Substitutions in a minibinder against a DUF2141 protein

The target is a DUF2141 domain-containing protein from Cytophagales.

Target sequence: MKHAHLWLKTLLVVGSTSFLATQAQTVQLTITNLKSTDGQILVAVFKDQQGFKVEKPVSRHRFPKSSLTNGTLKVSLDLPPGTYGLALVDDANKNGKMDKNMLGIPKEGVAFSNFYLSGMSKPTFNDFKFEVKGAPLSLDCKMRNF

Starting binder sequence: DAAAEADALFDRKLERLIEIAVERELSRIEAEANYLILRLMFIFEFPEEAERAGAGYFESKGEYLLREVRRRQREKRQ

Modelled complex:
């Protein structure tokens, strides 16, 4: 063990532990079954079932689709250690606004972290939750299109 | 005001979803999944309005959607 922080172990062990516990990690999303480069991917980040149930994410992200290859797009975000679940929307509307064309149902899709929505209308948080620990990770997000 | 306009826009999009669900004979599961998409898109465009509206608002609108889709699909078959 060679950390300079260890010589102040009573205080720096708490500090060192807190430092490691708060270090954000790269979360790579491999988003598959995408139909076109039109529009954007919306990503909502949830921390628990209650936040998911009431549609209150802890963060929201938008990604362009210009690097899509063979129906697959890879994007990333940084999350501190903890429990999360991602809900993704394939927003095929080019201007990203709710207008009368927003409900082009054949164009929009939904995906969840490490969970494919099939045979149900909405998952529970437990179905798509994942843990961010002390290392980067990768998630599969297969788009359900209607 | 901005809240009233966001609500009116949501209701227009909800009515359009009902119409599409009836036209395309969407199942209850499909209609609900599309409502989830509508809600997620709404929180992206109107995050403050979504928070003020709360979970009860979206639950009530979802119940309305399912009731109307079922009723109109039944009437369409007459």

All structures and binding changes described here are computed predictions, not lab measurements.

Candidate 1. In simulations of the complex, the N34I variant is predicted to bind about as favorably as the starting design. N34, on the binder's second helix, only grazes the target's I105 and F146. Isoleucine rests more fully against F146, but small contacts come and go elsewhere, and the greasier side chain brings no net benefit. The starting sequence remains the working design.

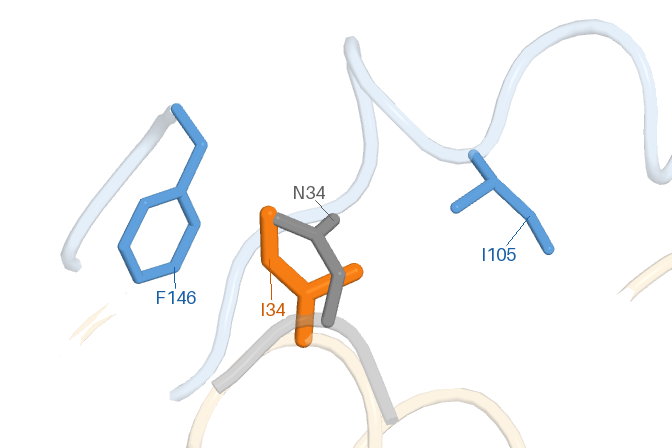
N34I beside the target's I105 and F146, with the old side chain in gray, the new one in orange and target residues in blue. These views use one predicted model apiece and draw its polar contacts as dashes; the text follows the consensus of the predictions, so the two can differ.

Candidate 2. The way I read the prediction, E45Y is a gain for binding. The glutamate, late in the second helix, lies against the target's K97 and M98. Tyrosine keeps those contacts, extends to G96 and D91, and hydrogen bonds to the target's Q40 and D91. A ring that covers more surface and carries a hydroxyl plausibly suits this partly polar patch. E45Y joins the working design.

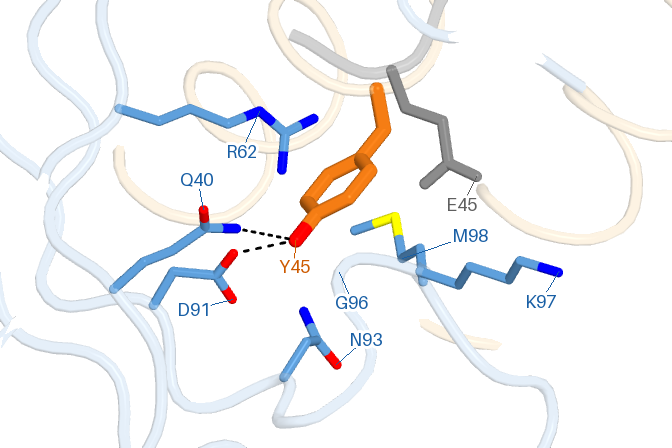
E45Y with the target's Q40, D91, G96, K97 and M98.

Candidate 3. The E30S variant of the binder is predicted to lose affinity. E30, early in the second helix, sits at the edge of contact with the target's R144 and F146. Serine is still marginally near F146 but no longer reaches R144. Even a loosely placed negative charge may be useful beside that arginine, so its removal could explain the loss. The working design keeps E30.

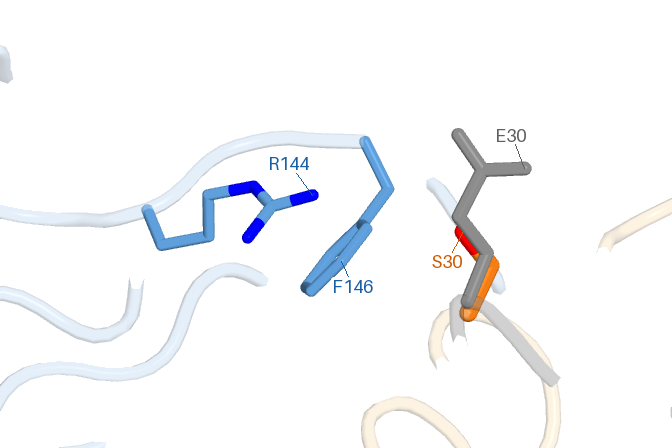
E30S near the target's R144 and F146.

Candidate 4. When binding to the target is modelled for M41G, the variant binds less strongly than the working design. The binder's M41 reaches from the second helix to the target's V89, M98 and E108, whereas glycine manages only a faint contact with M102. Deleting the side chain probably leaves a hydrophobic gap, and glycine also tends to destabilize helices. Methionine stays.

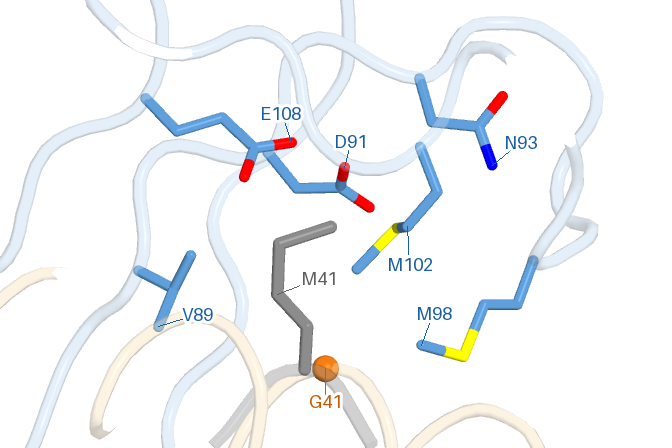
M41G among the target's V89, M98, M102 and E108.

Candidate 5. Predicted affinity following E51G turns out essentially unchanged. E51, on the binder's third helix, forms a salt bridge with the target's K56, which glycine hardly reaches. Exposed salt bridges often contribute little because water competes for both charges, and that may be the case here. The substitution is not carried forward.

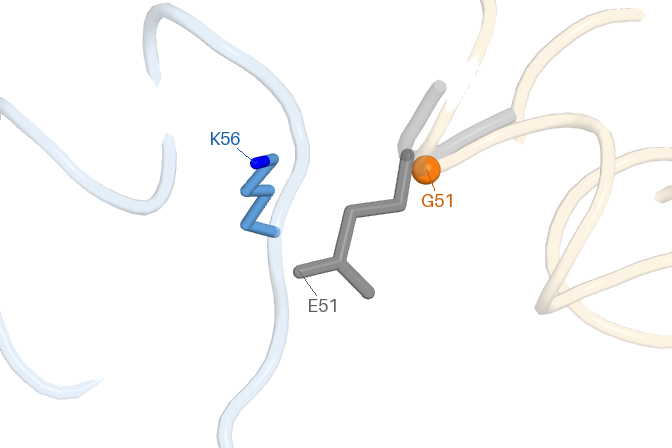
E51G opposite the target's K56.

Candidate 6. Variant R24Q is predicted to preserve affinity. The arginine, on the binder's first helix, just skims the target's I105, and glutamine is similarly distant from P106. With so little contact either way, the positive charge seems dispensable. The working design is unchanged.

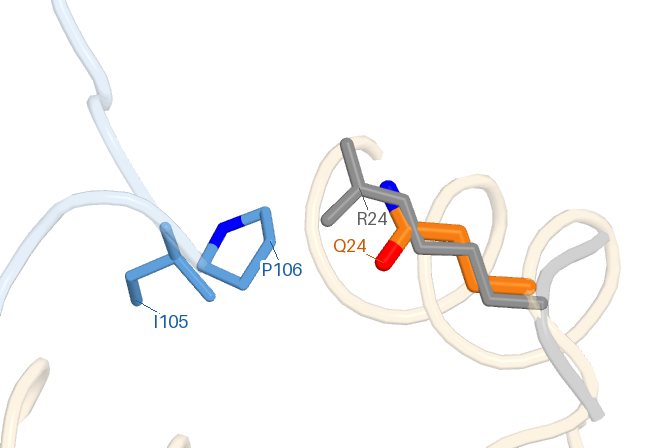
R24Q near the target's I105 and P106.

Candidate 7. In simulations, the E30D variant is predicted to bind more favorably than the working design. Where glutamate only hovered near the target's R144 and F146, aspartate forms a salt bridge with R144 and sits against F146, though the binder's I20 and E32 give up contacts elsewhere. Together with the serine result, this suggests that position 30 wants a negative charge and that the shorter acid places it better. E30D is carried forward.

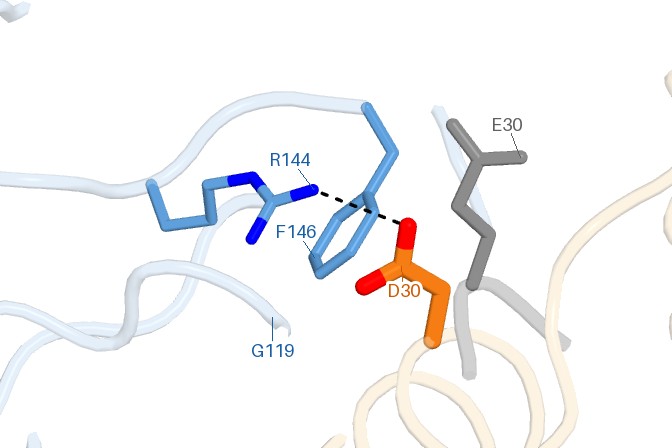
E30D with the target's G119, R144 and F146.

Candidate 8. Going by the prediction, A55I is a non-event for binding. Alanine, on the binder's fourth helix, already touches the target's V54, and the larger isoleucine finds no additional partner. Gains and losses along the second helix appear to balance. The working design keeps its alanine.

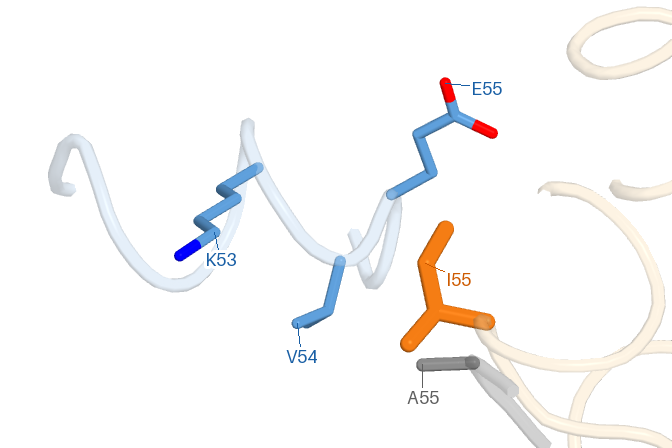
A55I beside the target's K53, V54 and E55.

Candidate 9. The A33Y/N34L/L38F/F44L variant loses a great deal of predicted affinity. All four substitutions lie on the second helix. Y33 adds contacts with the target's L117, G119 and S121, including backbone hydrogen bonds. L34 keeps the target's F146 but lets go of I105, and F38 trades I105 for M98. The binder's F44 had lain across the target's strand residues L42, V43, A44, R60 and R62, with a backbone hydrogen bond to R62; leucine loses V43, R62 and that bond. I suspect the missing ring, but the four changes cannot be separated, and none is kept.

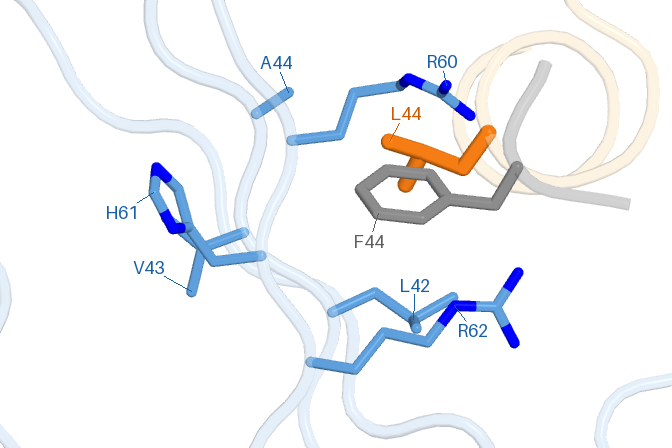
F44L against the target's L42, V43, A44, R60 and R62.

Candidate 10. Assessed for binding to the target, the L38K variant is predicted to bind far less strongly than the working design. On the second helix, leucine's contact with the target's I105 gives way to a salt bridge between lysine and the target's E108. A likely reading is that the ion pair cannot repay the cost of putting a charge in a greasy spot. Leucine may also support the binder's own fold, and it stays.

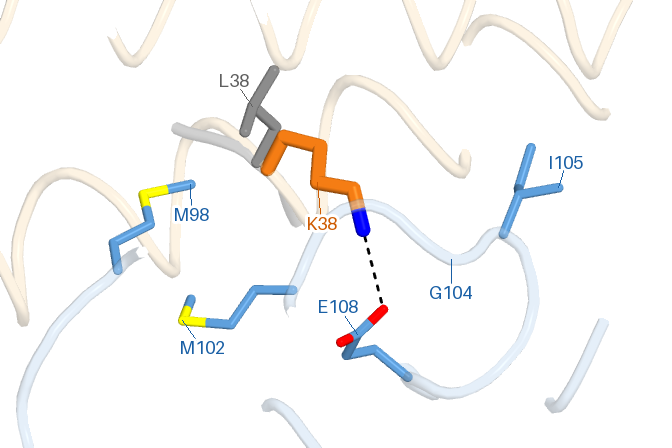
L38K with the target's M98, M102, I105 and E108.

Candidate 11. Computed affinity following L9W/I20Y/M41L/Y45E turns out higher, and the binder shifts on the target. On the first helix, W9 has no consistent partner, whereas L9 touched the target's M98. Y20 extends isoleucine's contact with the target's P106 to I105 and F146, and hydrogen bonds to the F146 backbone. On the second helix, L41 keeps the target's V89 and E108 while swapping M102 for D91. Position 45 reverts to glutamate, giving up the tyrosine's network and only brushing the target's R62. Y20 is an appealing explanation, but no candidate tests it alone. All four enter the working design.

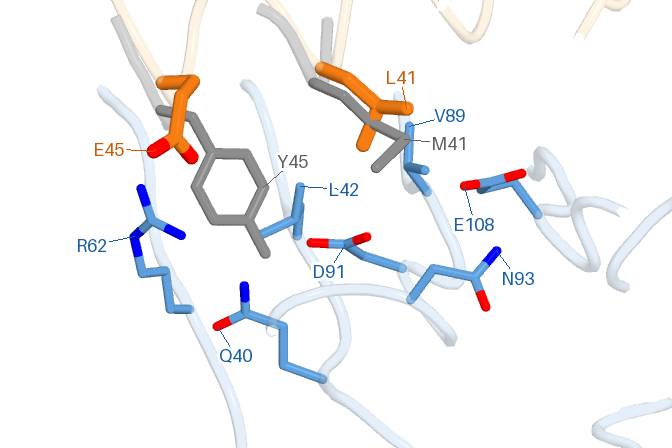
M41L and Y45E with the target's Q40, R62, V89, D91 and E108.

Candidate 12. Variant A33M/L40M/F44E/P47Y is predicted to lower affinity sharply, again with a shift in pose. M33 leaves the target's S121 for L117 and P123 while keeping F146, M40 adds the target's A87 to V89, and Y47, on the third helix, meets the target's R60 as proline did. E44 forms salt bridges with the target's R60 and R62 but abandons V43, A44 and the backbone hydrogen bond. Charge pairing may be a poor substitute for an aromatic ring on these strands, although the other changes could share the blame. The set is dropped.

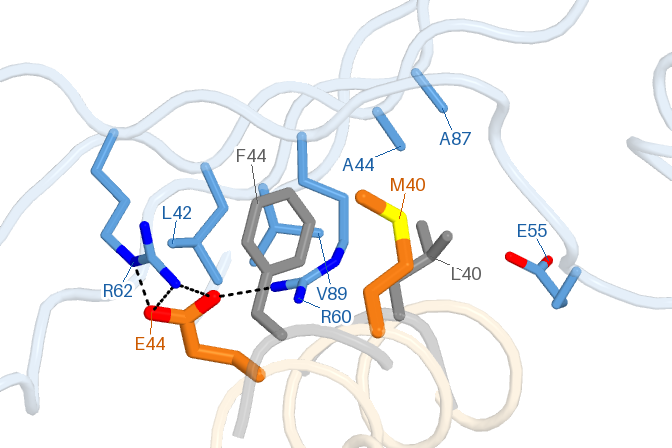
F44E and L40M with the target's L42, A44, R60, R62, A87 and V89.

Candidate 13. In simulations, the R24M/L36W/R39Y/I43K variant is predicted to bind far less favorably than the working design, and it cannot be placed reliably on the target. That leaves only the old contacts to reason from. R24 was peripheral, but on the second helix L36 leaned on the target's K122, R39 paired with E55, and I43 lay against E55, P57 and R60. Adding bulk, removing a salt bridge and putting lysine near the target's R60 could each do harm. The working design stands.

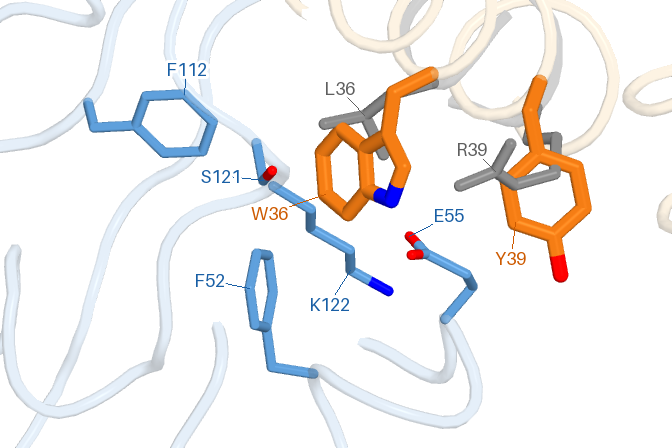
L36W and R39Y with the target's F52, E55, F112, S121 and K122.

Candidate 14. As I read the modelling, R16K makes no real difference to predicted binding. The arginine, on the first helix, forms a salt bridge with the target's D99, while lysine lies against M102 and L103 instead. Either the new contacts compensate or the bridge was worth little. R16 is retained.

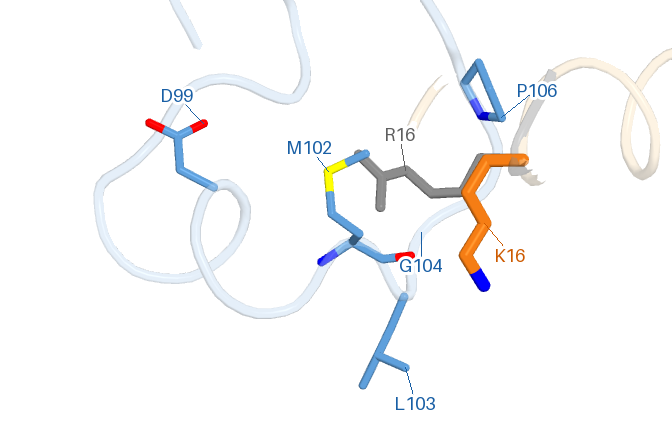
R16K near the target's D99, M102 and L103.

Candidate 15. The R24K variant of the binder keeps its predicted affinity. Arginine is now only fleetingly near the target's F146, and lysine has no lasting contact at all. As with glutamine earlier, this first-helix position seems too peripheral to matter much. The working design keeps R24.

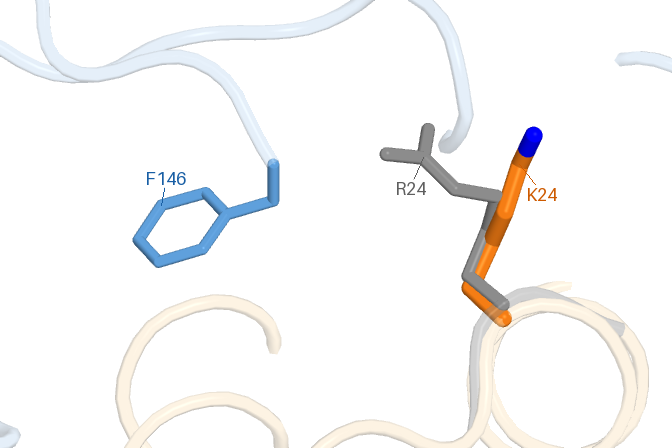
R24K and the target's F146.

Candidate 16. Binding computed for the I37M variant is much weaker than for the working design. I37, in the middle of the second helix, nestles against the target's E108, G109, V110 and F146. Methionine holds on to E108 and G109 but loses the hydrophobic partners V110 and F146. Both side chains are nonpolar, so shape is the likely issue: branched isoleucine seems to fill a space that the flexible, linear methionine does not. Isoleucine stays.

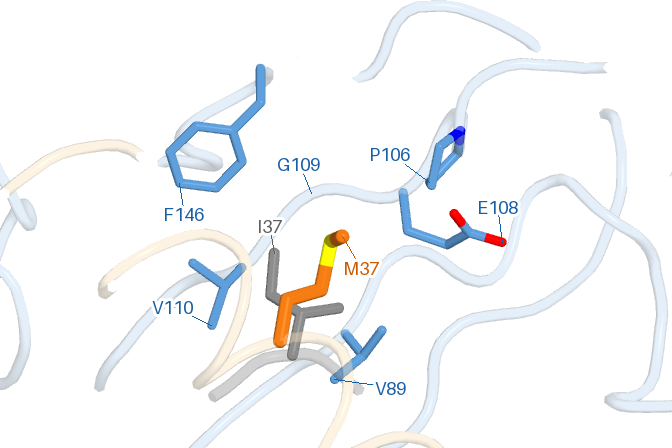
I37M with the target's E108, G109, V110 and F146.

The best design overall is candidate 11, which differs from the start by L9W/I20Y/E30D/M41L and is predicted to bind far better, with a confidently modelled interface.

Final binder sequence: DAAAEADAWFDRKLERLIEYAVERELSRIDAEANYLILRLLFIFEFPEEAERAGAGYFESKGEYLLREVRRRQREKRQ

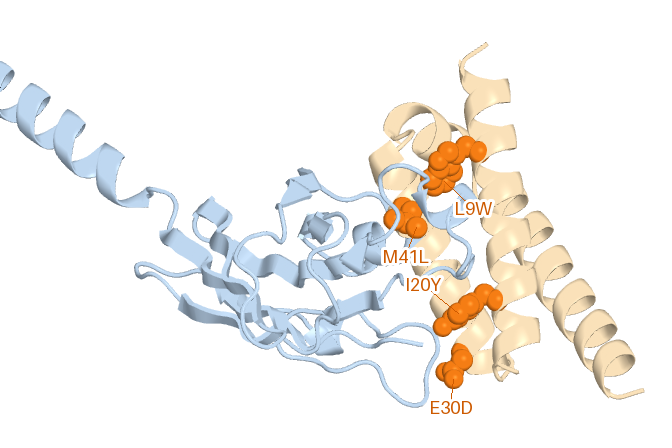
The final complex, with the target in pale blue, the binder in pale orange and the side chains that differ from the start as orange spheres.

So what does this target want? The predictions favor a binder whose second helix carries most of the interface with well-fitted hydrophobic side chains. Single substitutions support isoleucine at 37 against the target's V110 and F146, leucine over lysine at 38, and a substantial nonpolar residue at 41, methionine or leucine, over the target's V89. Phenylalanine at 44, lying across the target's strands, also looks important, though it was only replaced alongside other changes.

Around that core, the predictions favor aspartate at binder position 30 to pair with the target's R144. Tyrosine at 20, reaching the target's F146, belongs to the best combination without being proven on its own. Tyrosine at 45 helps in the earlier pose, but the best design does without it. Binder positions 16, 24, 34, 51 and 55 tolerate the single substitutions tried, with no predicted gain.

The predictions argue against glycine at 41, methionine at 37, serine at 30 and changing L36, R39 and I43 together. They also warn against trading hydrophobic contact for charge: the variants with lysine at 38 or glutamate at 44 form new salt bridges and are still predicted to bind far worse.